Editing a minibinder against a transthyretin-like protein

A phenylalanine, the third in an unbroken run of four, lies on a strand of the target, a transthyretin-like family protein from Bursaphelenchus. A 64-residue minibinder meets this aromatic stretch and its surroundings with its first helix, a loop and its third helix.

Target sequence: MFVSSQKEQTVGITGRFYCGKDPFPNASVSLVNKNKIGMYDTLDTVKSTENGTFEVKGTINSVFGMDAKVNVAHDCDRQLPCQRTFFFFVPSKYVTRSGDVDRWFELGDLNLEVI

Starting binder: MTYQQVIQLFIKNGIFSNGKDIDFDKMSDKELEELAKKVDDPKEALKVVKAEKKADKEYDKKRQ

This is the structural model for those sequences.
């Protein structure tokens, strides 16, 4: 029970997107975890707010350490229907062994215009 | 420079291109050095990534 009942692991990420000088809404932010077999499971997907902010949070229940990655899709300054994507990894120190976020990963302000 | 600023710099320079999986925890120092050369201030970026990687390993040990 003790060994097998572990183990909630939670990560939370915040940030704010701009497109040039303006806050950028509706960028899609997906938090995923790479499971043991090498496939990504989506934990949460959100869209940036009208003020450009986002907050994405996810929890897994696994004896294996969380391997968190954030994917972003947006069409800042793009001729329709094109979208651009990028991603980044979240260091393990931001992973909390509980159902709550202890330490948020703050991406900061990011201008999508050049991405 | 903060780790978050280095991450933004890597994003800006296309280092995290879609379809290429990069995991700092599994990269050697040499691989990190080659990655850092792709940004405007490679020495500073490398210093920050190495410090974060070391901090992550120490955190993981305490968490066992």
């Amino acid at each position: 029970m003790f060994v097998s009942s572990q183990k909630e692991q939670t990560v939370g990420i915040t940030g704010r997107f701009y497109c040039g000088k303006d806050p950028f809404p509706n960028a899609s932010v997906s938090l995923v975890n790479k499971n043991k077999i090498g496939m990504y499971d989506t934990l949460d997907t959100v869209k940036s707010t009208e003020n450009g902010t986002f907050e994405v949070k996810g929890t897994i229940n696994s004896v294996f350490g969380m391997d968190a990655k954030v994917n972003v899709a947006h069409d800042c300054d793009r001729q329709l229907p094109c979208q651009r994507t990028f991603f980044f990894f979240v260091p393990s120190k931001y992973v909390t062994r509980s159902g709550d976020v202890d330490r948020w990963f703050e991406l900061g302000d990011l201008n999508l215009e050049v991405i | 420079m903060t780790y978050q600023q280095v991450i933004q710099l890597f994003i800006k320079n296309g280092i995290f291109s879609n379809g290429k999986d990069i995991d700092f925890d599994k990269m050697s120092d040499k691989e990190l050095e080659e990655l850092a050369k792709k940004v405007d201030d490679p020495k500073e970026a490398l210093k920050v990534v190495k410090a974060e990687k070391k901090a992550d390993k120490e955190y993981d040990k305490k968490r066992q």

All structures and binding changes here are computed, and none is measured. Each candidate carries edits to the binder and is compared with its parent, the best design so far.

We begin with Asp21→Thr in the binder's loop, where the aspartate forms a salt bridge with target Lys34 and a hydrogen bond with target Tyr40. Relative to the parent, the edit leaves the predicted association essentially unaltered. Threonine gives up these contacts and only grazes target Phe87, so the contacts do not explain the tie. The parent stays.

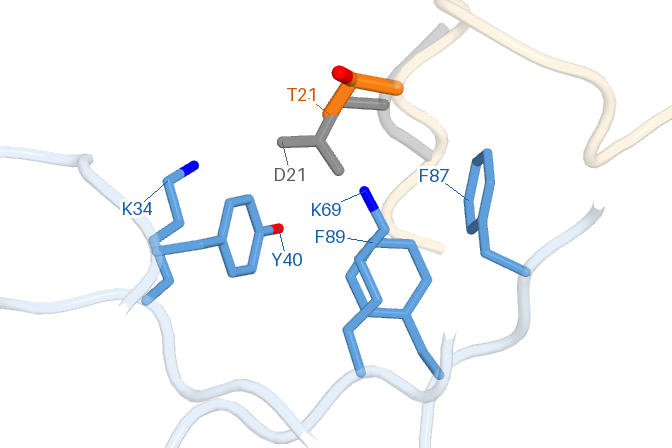
Asp21→Thr near target Lys34, Tyr40 and Phe87, with the old side chain gray, the new one orange and target residues blue. Only one of the repeated predictions is pictured each time, with dashes for its possible hydrogen bonds; the text counts only contacts that most of the models share.

The next candidate pairs Phe16→Lys with Glu52→Arg. In the loop, Phe16 rests against target Phe87 and Phe88, while Glu52, in the third helix, touches target Pro91 and pairs with Lys93. This variant should bind far less tightly than the parent, according to the prediction, and is dropped. No reliable pose emerges. Burying a charge among aromatic rings and facing a lysine with an arginine could each be costly.

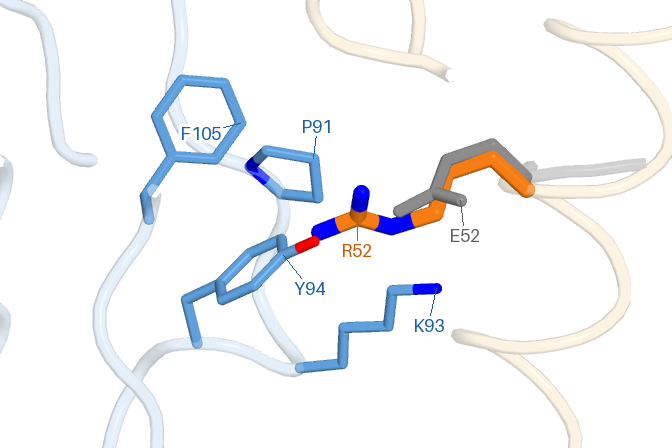
Glu52→Arg near target Pro91 and Lys93, with the variant overlaid on the earlier design's pose.

Now take Tyr3→Phe with Lys62→Glu. Tyr3, in the first helix, lies against target Pro91 and Phe105, and Lys62, in the third, has no lasting target contact. Set against the parent, the variant shows superior predicted binding and becomes the new parent. Phe3 keeps the same partners, Glu62 stays free, and binder Asp56 gains a hydrogen bond to the backbone of target Lys93. Shedding a hydroxyl may suit the nonpolar patch, but neither edit can be credited alone.

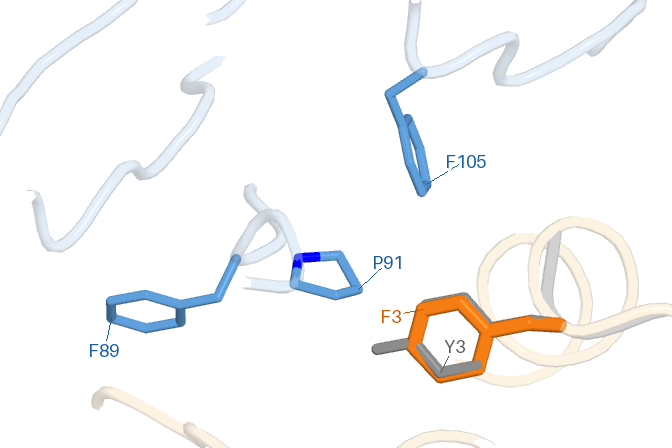
Tyr3→Phe beside target Pro91 and Phe105.

Gln8→Leu comes together with Arg63→Asp. From the first helix, Gln8 hydrogen-bonds to the backbone of target Leu107 and Asp109 and touches Leu110. Arg63, ending the third helix, lies against the like-charged target Arg97. With these edits, the complex is expected to form less readily, so the parent stands. Leu8 contacts Leu107 and Leu110, Asp63 pairs with Arg97, and binder Lys12 reaches target Val114. These gains may not repay the lost backbone hydrogen bonds.

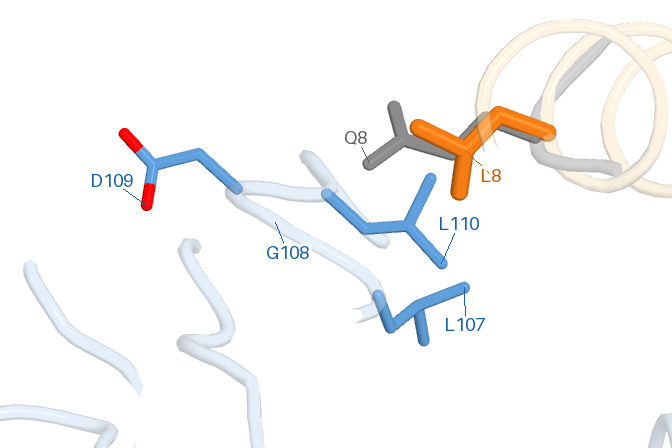
Gln8→Leu beside target Leu107, Asp109 and Leu110.

Asp21→Ile replaces an aspartate that, in this parent, pairs with target Lys34 and Lys69, hydrogen-bonds to Tyr40 and touches Phe89. In predicted binding, the edit makes the binder inferior, and it is discarded. Isoleucine leans on Tyr40 and Phe87, and binder Lys12 loses target Ile115. A purely nonpolar group probably suits this lysine-lined spot poorly, whereas threonine retains some polarity.

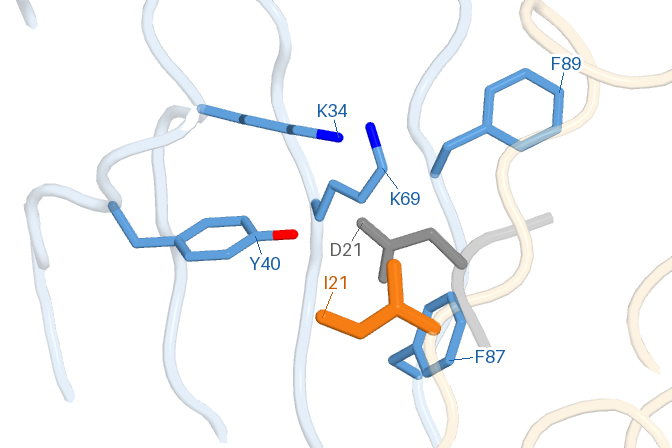
Asp21→Ile among target Lys34, Tyr40, Lys69 and Phe87.

Gln8→Ile, with Lys26→Asn, changes the glutamine bonded to the target backbone and a loop lysine that forms a salt bridge with target Asp67. The pair weakens the modelled association and is not kept. Ile8 touches target Leu107 and Leu110 without hydrogen bonding, Asn26 finds no stable partner, and binder Lys12 again leaves Ile115. Either polar loss could be responsible.

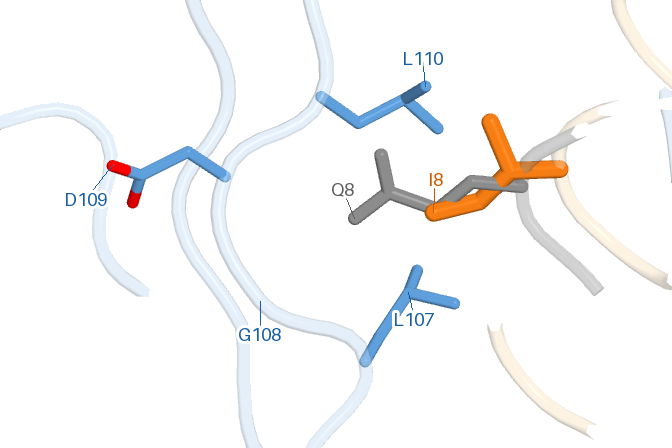
Gln8→Ile beside target Leu107, Asp109 and Leu110.

Lys50→Leu alters a third-helix residue with no persistent target contact. The variant is expected to bind about as well as the parent, which remains in place. Leucine makes no lasting contact either, which probably explains the indifference.

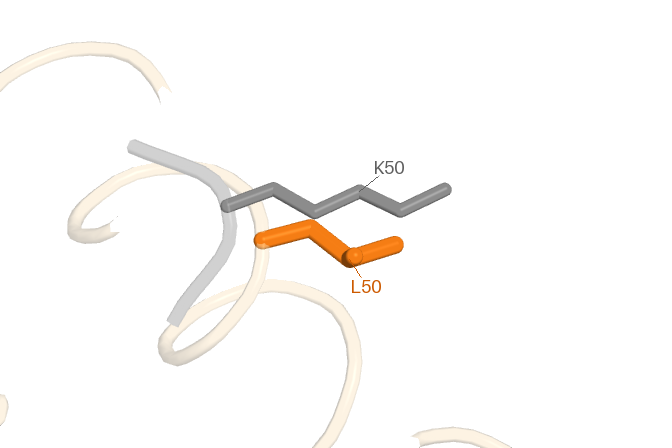
Lys50→Leu, with no target residue near enough to draw.

Phe16→Tyr adds a hydroxyl to the ring lying against target Phe87 and Phe88, at a position whose backbone also hydrogen-bonds to that of Phe87. Compared with the parent, its computed binding proves inferior, and the edit is rejected. Tyrosine keeps the packing but loses the backbone bond. Accommodating the hydroxyl may nudge the loop away from the strand.

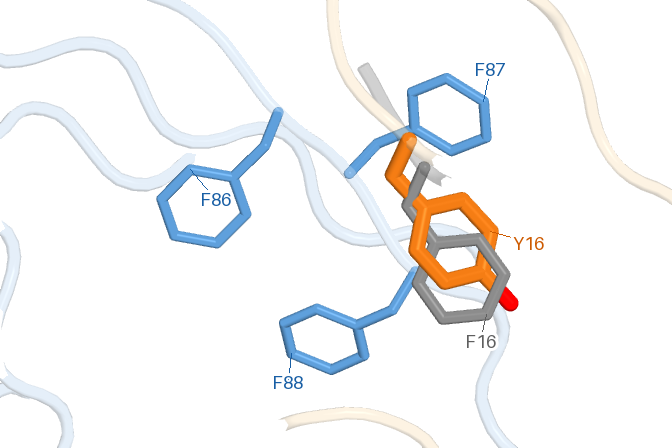
Phe16→Tyr against target Phe86, Phe87 and Phe88.

Arg63→Asp now appears alone, replacing the positive charge next to target Arg97. The complex is predicted to form about as readily as before, and the parent stays. Aspartate touches Arg97 and forms a salt bridge, whose benefit may be offset by the cost of stripping water from the charges. This tie points to Gln8→Leu as the likely liability in their earlier pairing.

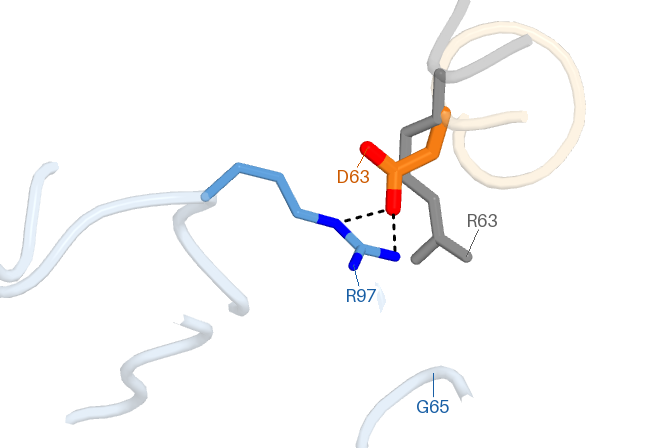
Arg63→Asp near target Gly65 and Arg97.

Gln4→Asn shortens a first-helix side chain that hydrogen-bonds to target Tyr94 and lies along Phe105 and Leu107. The edit presumably leaves the binder inferior in modelled binding, so it is set aside. Asparagine keeps Phe105 and bonds to the backbone of target Glu106, but loses Tyr94 and Leu107. Glutamine's extra reach seems to matter.

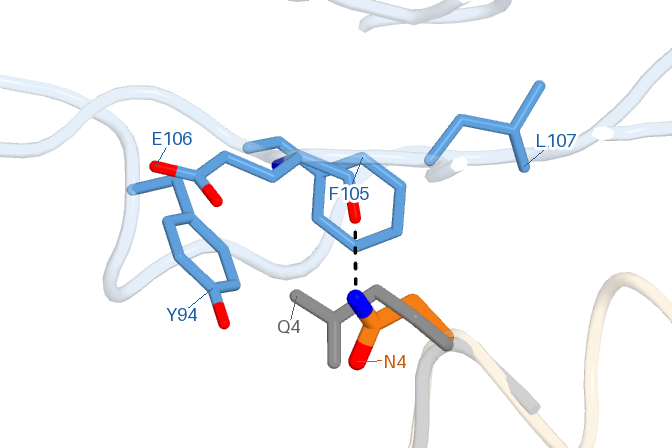
Gln4→Asn among target Tyr94, Phe105, Glu106 and Leu107.

Glu52→His replaces the glutamate that touches target Pro91 and forms a salt bridge with Lys93. Relative to the parent, it weakens the predicted association and is not carried forward. Histidine touches both residues and hydrogen-bonds to Lys93, but a mostly neutral ring is probably a poor substitute for a negative charge.

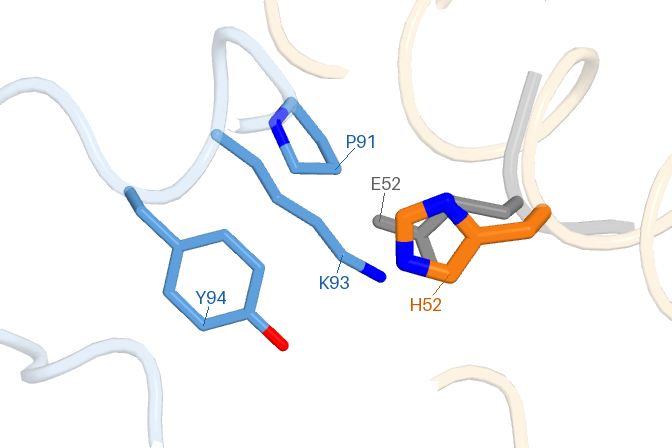
Glu52→His beside target Pro91 and Lys93.

Gln8→Pro acts on the glutamine that bonds to the backbone of target Leu107 and Asp109. The variant is predicted to bind far less tightly, and the parent holds. The model finds no dependable pose. Proline cannot supply those hydrogen bonds and, lacking a backbone amide hydrogen, may also distort the first helix.

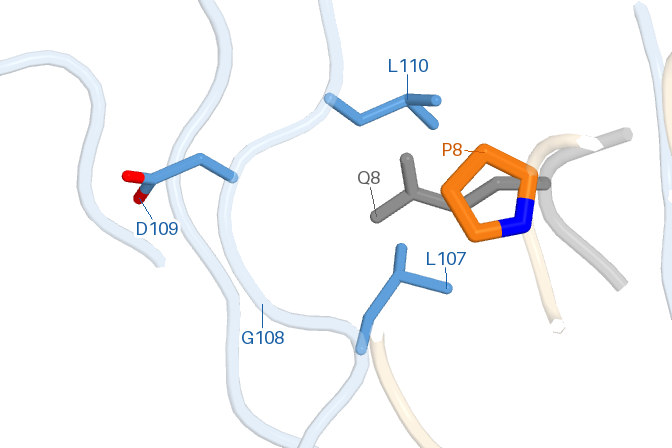
Gln8→Pro near target Leu107, Asp109 and Leu110.

Asp21→Lys and Asp23→Glu come together in the loop. Asp21 pairs with target Lys34 and Lys69, while Asp23 touches target Phe89 and sits near the like-charged Asp67. Against the parent, predicted binding is found to be inferior, and both edits are dropped. Lys21 pairs with Asp67 and touches Phe89, while Glu23 has no stable contact. Binder Ile11 loses target Leu110, Glu52 loses Pro91, and Phe16 loses its backbone bond, suggesting a disturbance that spreads beyond the edits.

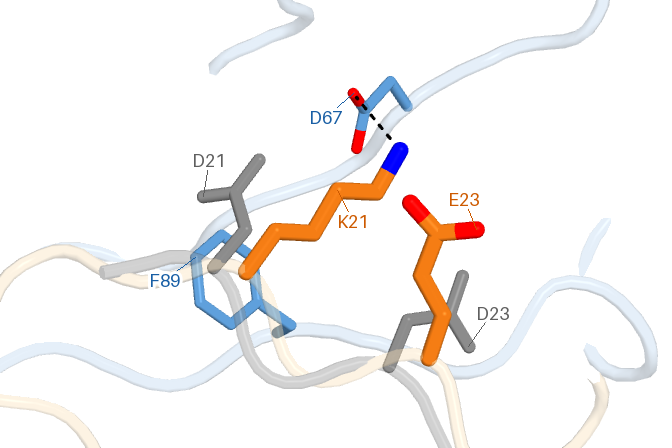
Asp21→Lys and Asp23→Glu near target Asp67 and Phe89, with the old binder overlaid on the new pose.

Phe3→Tyr accompanies Asp23→Gly. Phe3 rests on target Pro91 and Phe105, and Asp23 lies between target Asp67 and Phe89. With both edits, the complex is expected to form less readily, so neither is kept. Tyr3 retains its partners, but Gly23 scarcely reaches Phe89. Binder Phe16 loses its backbone bond and target Phe88, and Lys12 loses Ile115. Glycine may loosen the loop, though the restored hydroxyl could also contribute.

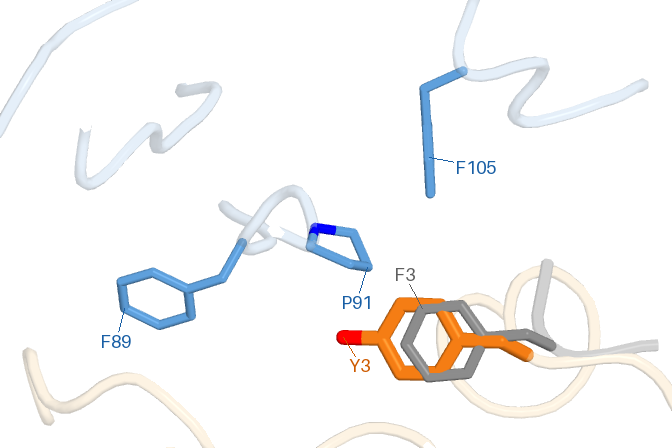
Phe3→Tyr near target Phe89, Pro91 and Phe105.

Asp23→Asn exchanges the carboxylate beside target Asp67 and Phe89 for an amide. In predicted binding, this makes the binder far superior, and the candidate becomes the parent. Asparagine keeps the Phe89 contact and hydrogen-bonds to Asp67. A likely repulsion turns into an attraction with almost no change of shape.

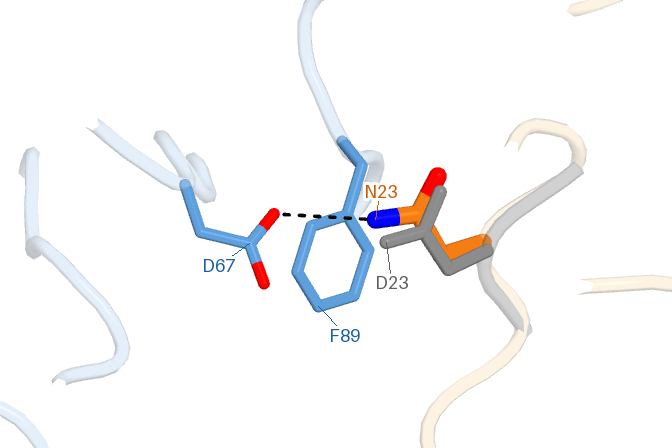
Asp23→Asn beside target Asp67 and Phe89.

Asn23→Phe puts a ring in place of the amide bonded to target Asp67. It greatly weakens the computed association, and asparagine stays. Phe23 touches target Lys34, Asp67 and Phe89, while binder Ile11 gains Phe88 and Phe16 gains Phe89. Despite the added packing, covering charged groups with a ring that cannot replace the hydrogen bond is probably expensive.

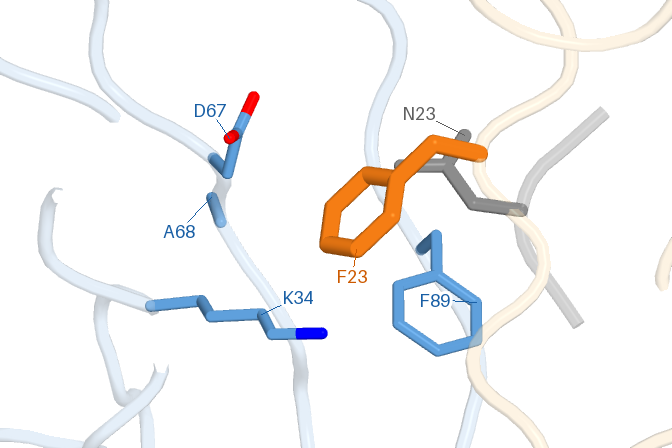
Asn23→Phe among target Lys34, Asp67 and Phe89.

Arg63→Gln changes the arginine lying against target Arg97. The variant is expected to bind more tightly and takes over as parent. Glutamine keeps the contact without the like charge. Since aspartate brought no gain in an earlier parent, a neutral side chain of moderate length may fit best, although the contacts do not fully explain the difference.

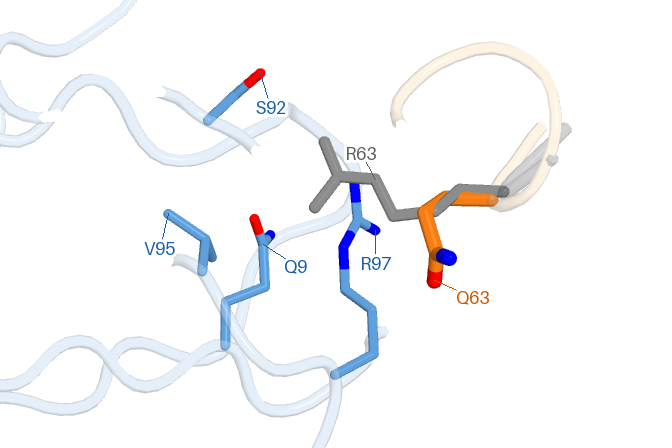
Arg63→Gln near target Ser92, Val95 and Arg97.

Asp21→Met is combined with Tyr59→Ile. Asp21 engages target Lys34, Lys69 and Tyr40, while Tyr59, in the third helix, lies on target Ser92 and Lys93 and hydrogen-bonds to the backbone of Val95. Set against the parent, the variant is far inferior in predicted binding and is discarded. It has no trustworthy pose. Both edits remove polar anchoring groups, and their shares cannot be separated.

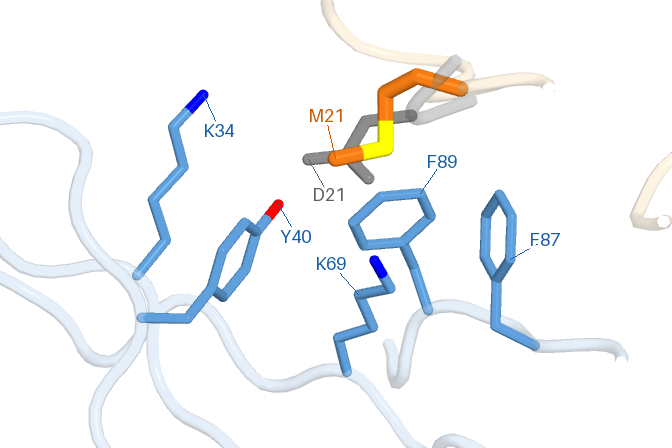
Asp21→Met near target Lys34, Tyr40 and Lys69.

Glu52→Lys reverses the charge paired with target Lys93. With this edit, the modelled complex forms far less readily, and the parent stands. Lys52 makes no lasting contact and the pose moves: binder Phe3 leaves target Phe105, Ile22 leaves Phe87, and Asp56 leaves Pro91. Repulsion from Lys93 is the likely cause, consistent with the histidine and arginine variants.

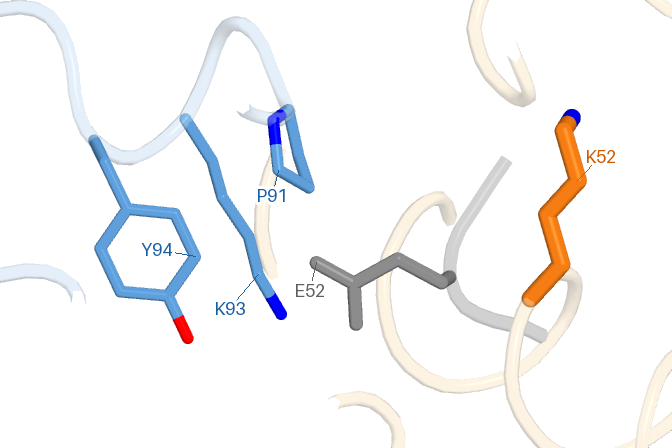
Glu52→Lys near target Pro91, Lys93 and Tyr94.

The best design carries Tyr3→Phe, Asp23→Asn, Lys62→Glu and Arg63→Gln. It is predicted to bind far better than the starting binder, and its interface is modelled with confidence.

Final binder: MTFQQVIQLFIKNGIFSNGKDINFDKMSDKELEELAKKVDDPKEALKVVKAEKKADKEYDKEQQ

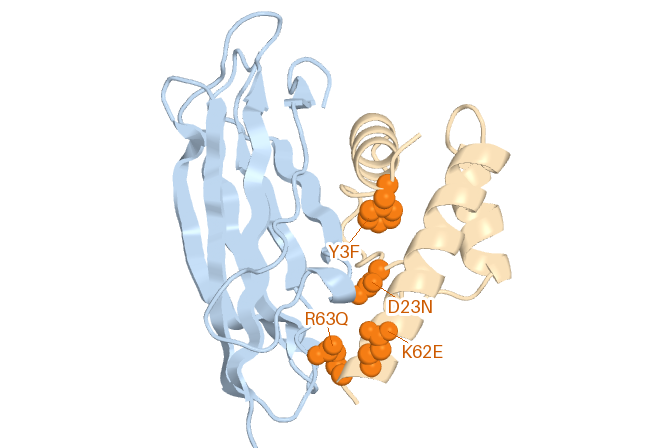
The final complex, with the target pale blue, the binder pale orange and side chains that differ from the start as orange spheres.

The predictions favor a nonpolar core with closely matched polar partners around it. Binder Phe3 covers target Pro91 and Phe105, while Ile7, Ile11 and Phe16 cover target Phe86 to Phe88, Leu110 and Ile115, though the isoleucines are untested. Position 16 prefers phenylalanine to tyrosine. Glutamines suit positions 4 and 8, reaching target Tyr94 and the backbone of Leu107 and Asp109.

Around that core, the predictions favor asparagine at 23 beside target Asp67, glutamate at 52 facing Lys93, and glutamine at 63 against Arg97. Aspartate suits 21, near target Lys34 and Lys69, although threonine is tolerated in the starting design. Tyr59 is retained but never tested alone. The changes to avoid are like charges facing each other, proline within the first helix, a shortened side chain at 4, and nonpolar replacements at 8, 21 or 23.